# Reshaping a nanobody against a DUF1934 protein

The target was a DUF1934 domain-containing protein from Paenibacillus, and the binder was a nanobody of 120 residues. All structures and binding outcomes here are computed predictions, not assay results.

Target sequence: MNVNFGDIVAGERVGKYKLGSSLEELLEVIESPYVISESSNTINIDIDIDNIHFFVSKKTGELSTITVFGDYKGKYLSKICIGSTLMDLEDLDIEDLEYDSMENEYNMQGLTFCFSLKNEQGDRFLEHMVIWKSIE

Starting nanobody: EVQLAESGGGLVEPGGSLRLSCAASGRIDNVFRVGWGRQAPGKQRELVATIAYWVTKNYVDSVKGRFTISRDNAKNTVYLQMNSLKPEDTAVYYCNARYLDEDGELSHSWGQGTQVTVSS

The predicted pose of the binder on its target:
Amino acid sequence: MNVNFGDIVAGERVGKYKLGSSLEELLEVIESPYVISESSNTINIDIDIDNIHFFVSKKTGELSTITVFGDYKGKYLSKICIGSTLMDLEDLDIEDLEYDSMENEYNMQGLTFCFSLKNEQGDRFLEHMVIWKSIE
Amino acid sequence: EVQLAESGGGLVEPGGSLRLSCAASGRIDNVFRVGWGRQAPGKQRELVATIAYWVTKNYVDSVKGRFTISRDNAKNTVYLQMNSLKPEDTAVYYCNARYLDEDGELSHSWGQGTQVTVSS
């Protein structure tokens, strides 16, 4: 039983879900039950069973941001996934990775790594990832 | 932008309790993480409690079992119940929100802070 979780590609896509897609294009590829809601600046599509949420910008009409969390199993660079340790990320020696100590996040172009707070053993685990489109 | 206003700080004896409140206003509909940070004298600000996606709560070890973060969606308010306070909890406490701004970009806000002093 293989659940096909799509790979994380910074600034571009999560599996078959491509940043820059229209709402119609996004909804055509979703195969799981989802909830649509409307916010001031986005149309939000939540696939809670797949641990993935989508934000379609009302300004552009395009999918601008994807978040993955919980039990999402897809990986960045075939190695970093939800539950990875901070050391796992640091060992990749990613160029231009910046730590934001106030938000407890590591940022690169098109991808933000959001970690849990330190546990009793001093460990921090990747809690969710934000895949976003650079606006230029 | 999300604007945050903290209240509920004060002077308390060791072992006492305080409840901090954070009222959120502005564009709050895309807030996906809220939290509380604190900054003790001579130290950097640190997040001590968070709620992500309205479900997952996280705490630093030093406050686990003593602090409880919660949210009231109807009031757009985040709370930090602080029990069994220790002198080491003395700090300015700041409310934090992580959200998507009006351009759909990842952003954050921090409040102005509220002083908590635990005096022995």
């Amino acid at each position: 039983m293989n659940v096909n979780f799509g790979d994380i590609v910074a600034g571009e896509r999560v599996g078959k879900y491509k940043l820059g897609s229209s709402l119609e294009e996004l909804l055509e590829v979703i195969e799981s039950p989802y909830v649509i809601s409307e916010s001031s600046n986005t149309i939000n599509i939540d696939i809670d069973i797949d641990n993935i949420h989508f934000f379609v910008s009302k300004k552009t009409g395009e999918l601008s941001t994807i978040t993955v969390f919980g039990d999402y199993k897809g990986k960045y660079l075939s190695k970093i996934c939800i539950g990875s340790t901070l050391m796992d990320l640091e060992d990749l020696d990613i160029e231009d990775l910046e730590y934001d100590s106030m938000e407890n996040e590591y940022n690169m172009q098109g991808l933000t790594f959001c970690f849990s707070l330190k546990n009793e053993q001093g460990d921090r685990f990747l809690e969710h990832m934000v895949i976003w489109k650079s606006i230029e | 932008e999300v604007q945050l206003a903290e209240s509920g700080g004060g002077l308390v004896e060791p072992g006492g309790s305080l409840r901090l409140s954070c009222a959120a206003s502005g564009r709050i509909d895309n807030v996906f993480r809220v939290g509380w940070g604190r900054q003790a004298p001579g130290k950097q600000r640190e997040l001590v409690a968070t709620i992500a996606y309205w479900v997952t709560k996280n705490y630093v070890d030093s406050v686990k079992g003593r602090f409880t973060i919660s949210r009231d969606n109807a009031k757009n308010t985040v709370y930090l119940q602080m029990n069994s306070l220790k002198p080491e909890d003395t700090a300015v406490y700041y409310c934090n929100a992580r959200y998507l701004d009006e351009d759909g970009e990842l952003s954050h806000s921090w409040g102005q802070g509220t002083q908590v002093t635990v005096s022995s």

Residues are numbered sequentially along each chain, not by an antibody scheme.

The starting nanobody lay across the target's strands and adjoining loops, using all three of its binding loops (CDRs) and some framework. Its R33, N96, R98, H108 and W110 gathered around an acidic patch formed by target E103 and E105. Binder Y53 rested against target H53, F69 and H128, while binder L100 covered target F55 and T65. The nanobody's L47, N58 and V60 met target L117, and its D103 formed a salt bridge with target K59.

In each round, a script mutated the best design so far, called the parent.

## Round 1: T56A

According to the model, T56A likely had no effect on binding. This CDR2 threonine had only grazed target E127, and alanine made no lasting contact. Binder N30 lost its hydrogen bonds to target S39 and T42 at no apparent cost. The parent stayed.

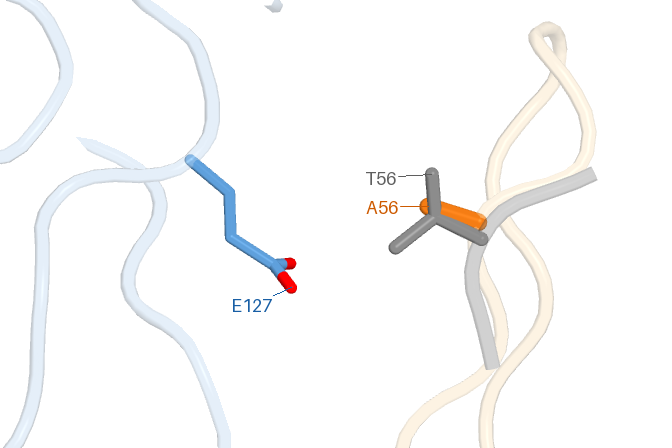
T56A beside target E127, with the old side chain in gray, the new one in orange and the target in blue. In every panel, a dashed line is a polar contact in that particular model; the text goes by what most predictions agree on, which may be fewer bonds.

## Round 2: R33K

R33K left the modelled binder no more or less sticky toward the target, and was not kept. In CDR1, lysine preserved the hydrogen bond to the backbone of target E103 and the salt bridge to E105, but lost the bridge to E103. Retaining the positive charge may have been enough.

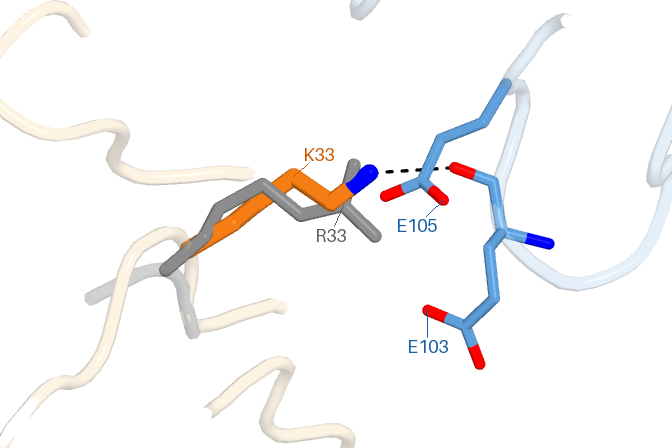
R33K with target E103 and E105.

## Round 3: D29H/Y53Q/E102R

D29H/Y53Q/E102R appeared to impair predicted binding severely and was dropped. In the parent, D29 had touched target S39, E102 had touched target N41, and Y53 had sat among the target's aromatic rings while hydrogen bonding to T67. The mutant could not be placed reliably, so its contacts offered no explanation.

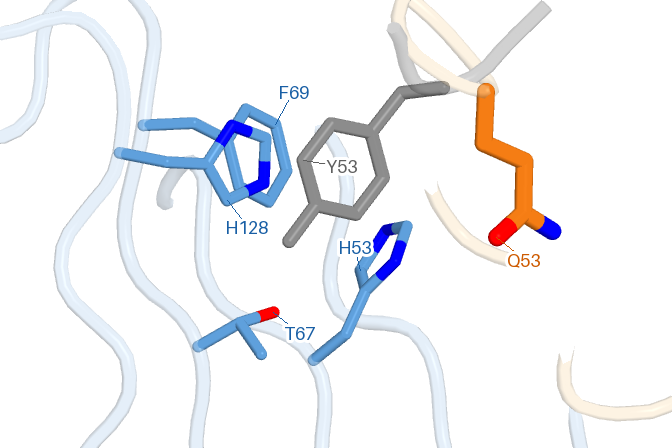
Y53Q with target H53, T67, F69 and H128.

## Round 4: R33I/Y53W/N58K

With R33I/Y53W/N58K in place, the nanobody was expected to bind far worse, and the parent stood. Again, no trustworthy binding arrangement emerged. Isoleucine could not replace R33's salt bridges, tryptophan added bulk at 53, and lysine displaced an asparagine that had hydrogen bonded to target E127. Any of these could have contributed.

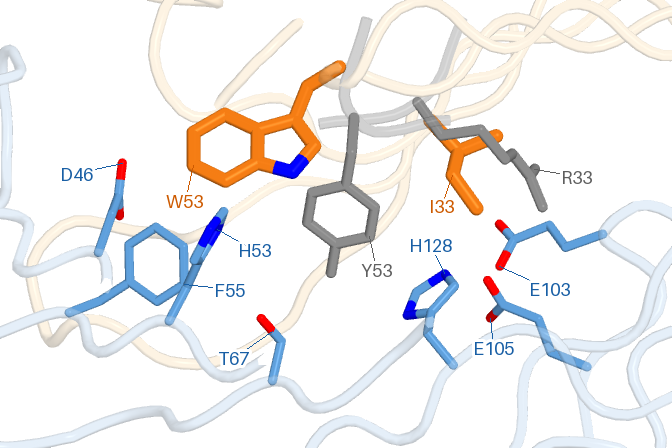
Y53W and R33I with target residues including H53, H128, E103 and E105.

## Round 5: F32I

For the F32I variant, predicted affinity rose relative to the parent. The CDR1 phenylalanine had merely brushed target H128, whereas isoleucine settled against target F55. The smaller, branched side chain probably fitted this hydrophobic surface better, even though binder N30 lost its hydrogen bond to target N44. F32I was carried forward.

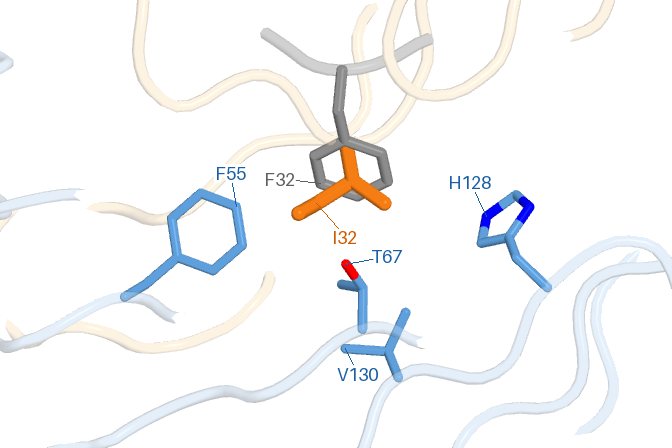
F32I with target F55, T67, H128 and V130.

## Round 6: N58D

The model indicated that N58D likely enhanced binding. The CDR2 asparagine had touched target S116 and L117 and hydrogen bonded to E127. Aspartate stayed against L117 and bonded to its backbone instead, perhaps helping because a carboxylate is a good partner for a backbone NH.

Elsewhere, binder L100 reached target T42 and the backbone of binder G104 bonded to target S64, while binder N30 lost its bond to target S39. The parent now carried F32I/N58D.

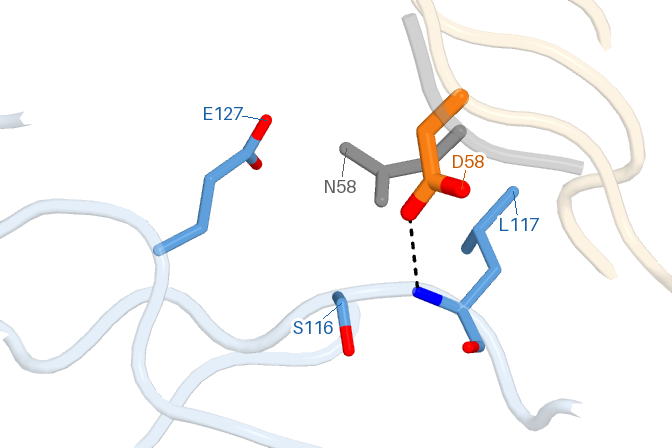
N58D with target S116, L117 and E127.

## Round 7: A52F/G104M/H108R

A52F/G104M/H108R appeared to have no effect on predicted binding and was set aside. Binder F52 met target H128, and R108 formed salt bridges with target D100 and E103. M104 traded glycine's backbone hydrogen bond for packing against target T42, S57, S64 and I135.

Losses may have offset those gains: binder W54 came away from target F69 and H128, and binder L100 from target T42.

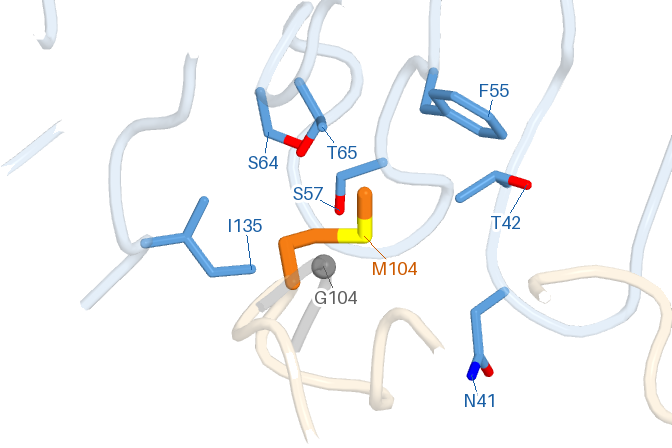
G104M with target residues including T42, S57, S64 and I135.

## Round 8: R98N

With R98N in place, the modelled nanobody plausibly bound just as well. In CDR3, a salt bridge to target E105 gave way to hydrogen bonds with E103 and E105. Binder H108 also bonded to target E105, while binder L106 left target V130. Neutral polar groups could apparently stand in for this charge. The parent kept R98.

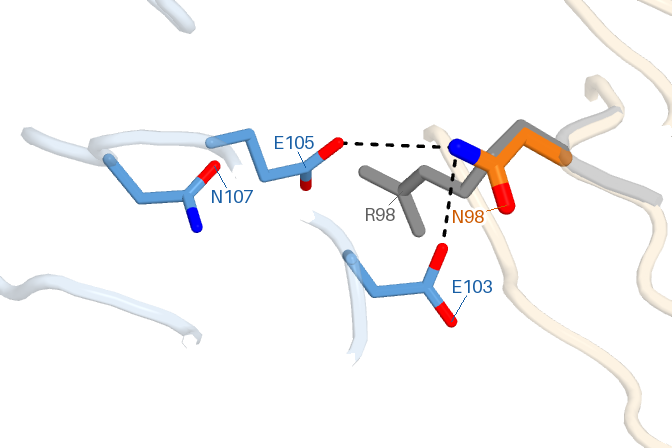
R98N with target E103, E105 and N107.

## Round 9: W54R/L100H/L106Q

For W54R/L100H/L106Q, computed affinity fell sharply, and the set was discarded. W54 in CDR2 had lain against target H53, F69 and H128, and arginine exchanged all that for a salt bridge to target D46. In CDR3, H100 kept leucine's contacts and added a hydrogen bond to target T65, but Q106 only skimmed target V130, where leucine had packed. Binder I32 also left target F55.

Lost hydrophobic packing was a plausible cause, though no mutation was tested alone.

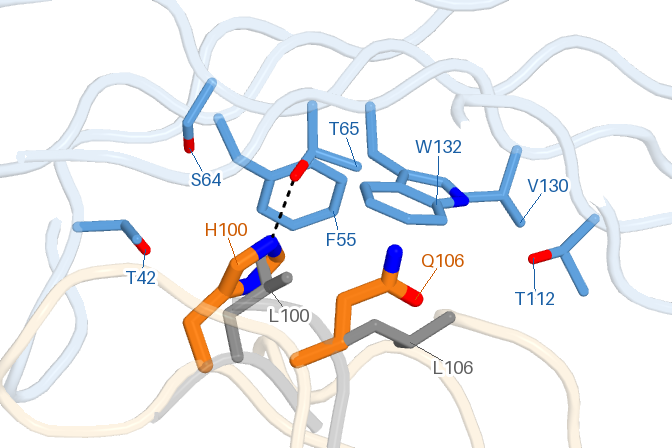
L100H and L106Q with target residues including F55, T65, V130 and W132.

## Round 10: R33K/T50D/N96F

By the model's account, R33K/T50D/N96F likely diminished binding greatly, so the parent remained. Binder K33 still engaged the acidic patch, but F96 lost asparagine's hydrogen bond to target E103, and binder W110 lost its own. D50 gave up threonine's faint touch on target L117, and binder I32 left target F55.

Since R33K alone had been neutral in an earlier parent, suspicion fell on the nonpolar ring beside target E103 or the added negative charge at binder position 50.

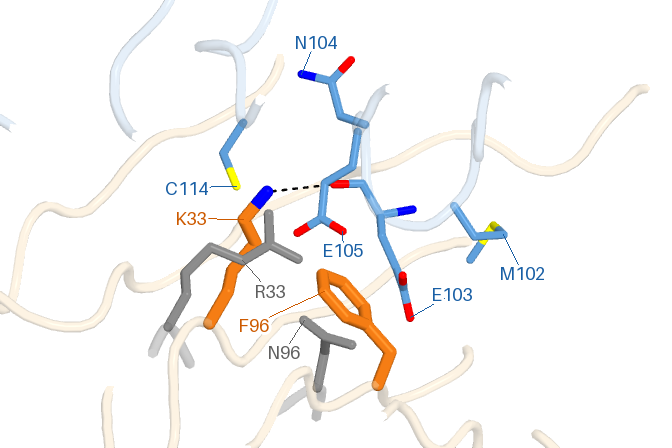
R33K and N96F with target M102, E103, N104, E105 and C114.

## Round 11: Y53L/V55N/G104M

Y53L/V55N/G104M made the binder stickier toward the target in the prediction. The parent's Y53 had touched target H53 and hydrogen bonded to D46. Leucine instead leaned on target F55, which binder I32 vacated. N55, like the valine before it, had no stable contact. M104 spread across target N41, T42, S57, S64 and I135, as binder L100 left T42. Binder R98 gained a hydrogen bond to target H128.

The new packing may explain the gain, but methionine could not be credited alone, having also appeared in the neutral round 7. All three mutations joined the parent.

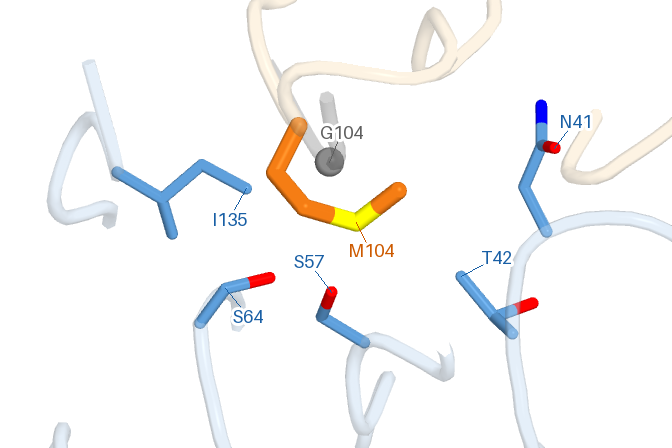
G104M with target N41, T42, S57, S64 and I135.

## Round 12: V31I

V31I seemed to leave computed binding unchanged and was not adopted. Neither side chain at this CDR1 position held a contact with the target. Binder L106 regained target V130, without evident benefit.

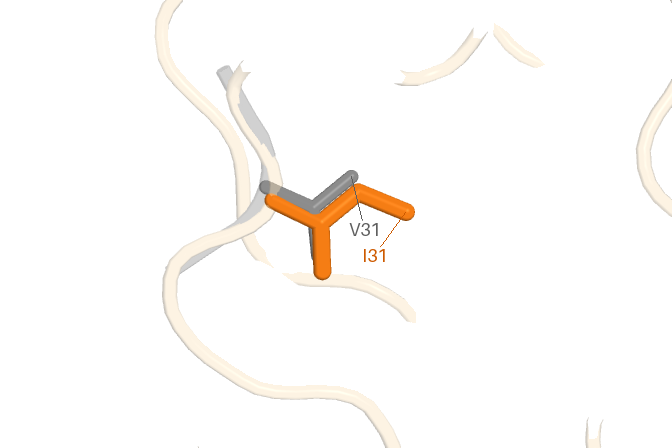
V31I, with no target residue close enough to draw.

## Round 13: N30D/A52F/H108R

Carrying N30D/A52F/H108R, the nanobody was predicted to bind about as well as the parent, which stayed. D30 touched target S39 but lost asparagine's hydrogen bonds to S39 and T42. F52 met target E127 and H128, while binder R98 lost its bond to H128. R108 swapped histidine's hydrogen bonds to target E103 and E105 for salt bridges to D100 and E103. These trades may have cancelled out.

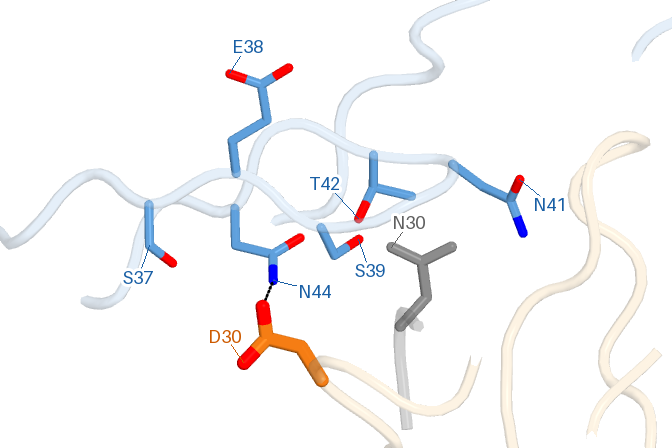
N30D with target residues including S39, N41, T42 and N44.

## Round 14: I28G/A52F/H108R

For I28G/A52F/H108R, predicted affinity stayed level, and nothing was carried forward. Binder position 28 had no steady target partner before or after, and F52 and R108 repeated their contacts from round 13. Each time this pair had appeared, another binder residue had lost hold of target H128, suggesting that F52 competed for surface already in use.

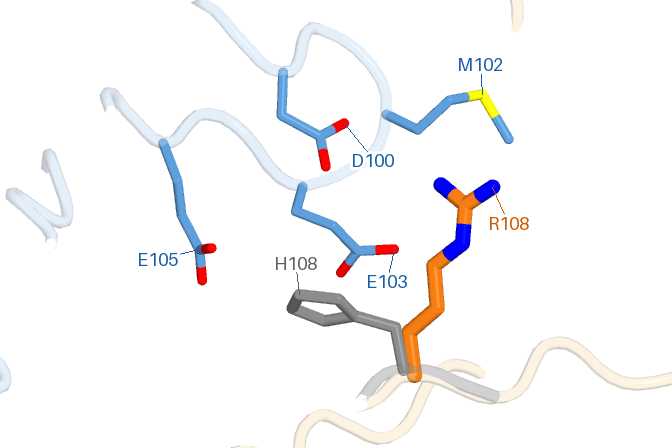
H108R with target D100, M102, E103 and E105.

## Round 15: Y59K

The model suggested that Y59K likely weakened binding, and it was rejected. The CDR2 tyrosine had only lightly touched target L117 and K118, and lysine made no steady contact. Its neighbours lost more: binder D58 let go of target L117, and binder D61 lost its backbone hydrogen bond with target K118. Tyrosine may have held this stretch of the nanobody in position.

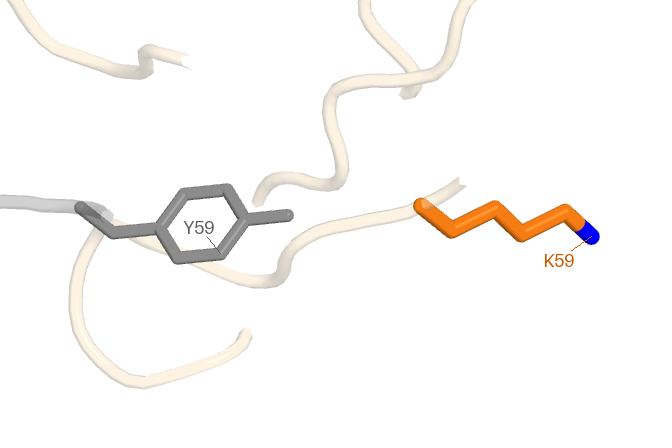
Y59K, with the old binder laid onto the new pose and no target residue near enough to draw.

## Round 16: I28G

I28G alone made the modelled binder neither more nor less sticky, so the parent was retained. Neither residue at this CDR1 position engaged the target, and small contact shifts at binder R98, M104 and L106 apparently balanced out.

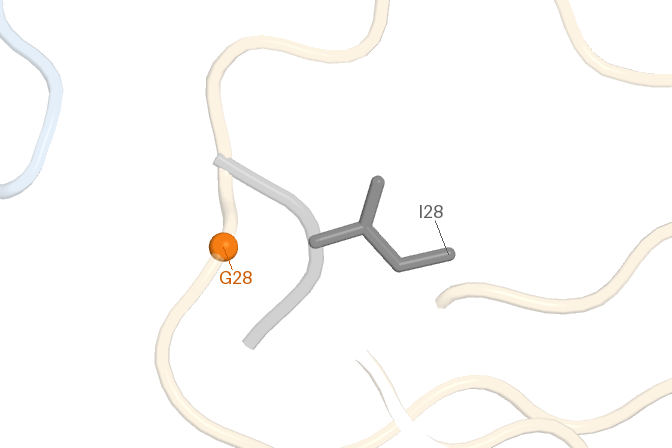
I28G, with the old binder overlaid on the new pose and no target residue within drawing range.

## Round 17: N30D

N30D alone appeared not to alter predicted binding and was not kept. Asparagine had hydrogen bonded to target S39 and T42. Aspartate bonded to target S40 and T42, and to the backbone of S40 and N41. The richer network brought no gain, possibly because a charged group pays more to shed its water.

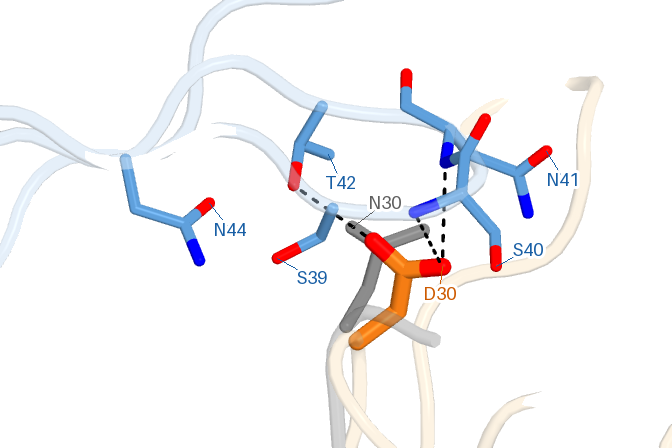
N30D with target S39, S40, N41, T42 and N44.

## Round 18: N30H/D103S/M104K

With N30H/D103S/M104K, the nanobody was expected to bind much worse, and the parent stood. H30 hydrogen bonded to target N44 in place of S39 and T42. In CDR3, S103 lost the salt bridge to target K59, and K104 kept none of methionine's packing. Removing an acid and adding a base near a target lysine may have released this part of the loop, though the effects were not separated.

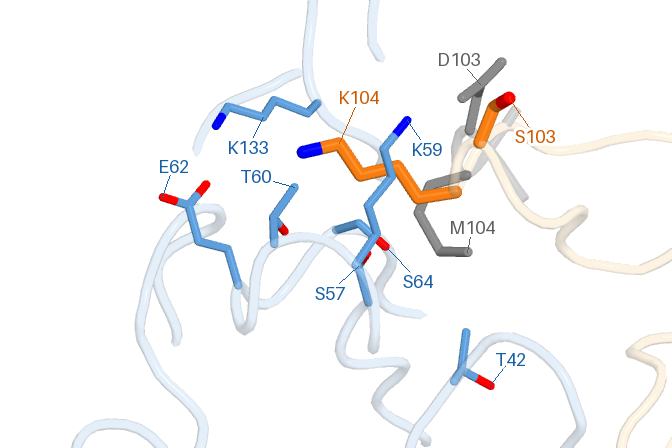
M104K and D103S with target residues including T42, S57, K59 and S64.

## The final design: F32I/Y53L/V55N/N58D/G104M

The best design came from round 11. It was predicted to bind far better than the start, with a confidently modelled interface.

Final nanobody: EVQLAESGGGLVEPGGSLRLSCAASGRIDNVIRVGWGRQAPGKQRELVATIALWNTKDYVDSVKGRFTISRDNAKNTVYLQMNSLKPEDTAVYYCNARYLDEDMELSHSWGQGTQVTVSS

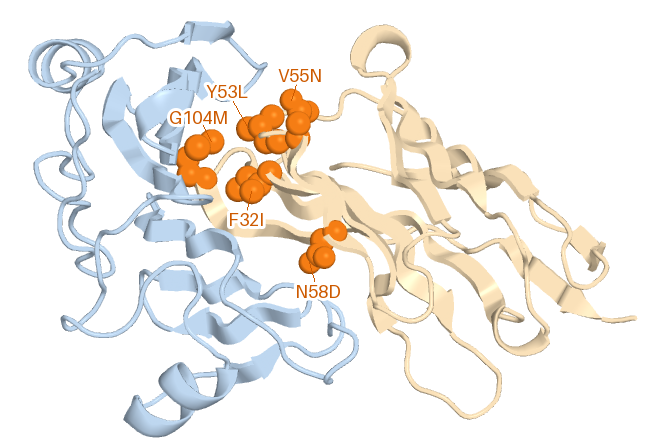
The whole final complex, with the target in pale blue, the binder in pale orange and the side chains that differ from the start as orange spheres.

## What this target wants from a binder

The predictions favored hydrophobic cover over the target's strands. In the final design, binder L53 and L100 met target F55, I32 met target T67, and W54 spanned target H53, T67, F69 and H128. The preference for isoleucine over phenylalanine at 32 was isolated. Leucine at 53 and methionine at 104, which reached toward target S57 and I135, were supported only as part of a group.

They also favored well-placed polar partners, most clearly aspartate at binder 58 against the backbone of target L117, with tyrosine retained at 59. The target's E103/E105 patch was served by hydrogen bond donors at binder 33, 96, 98, 108 and 110, with lysine tolerated at 33 and asparagine at 98. An acid at binder 103 complemented target K59.

The predictions argued against lysine at binder 59, and against combinations that put charged or polar groups at packing positions such as 54 and 104, or nonpolar ones at 33 and 96. Extra contacts alone were not enough: those from D30, or from F52 with R108, left predicted binding where it was.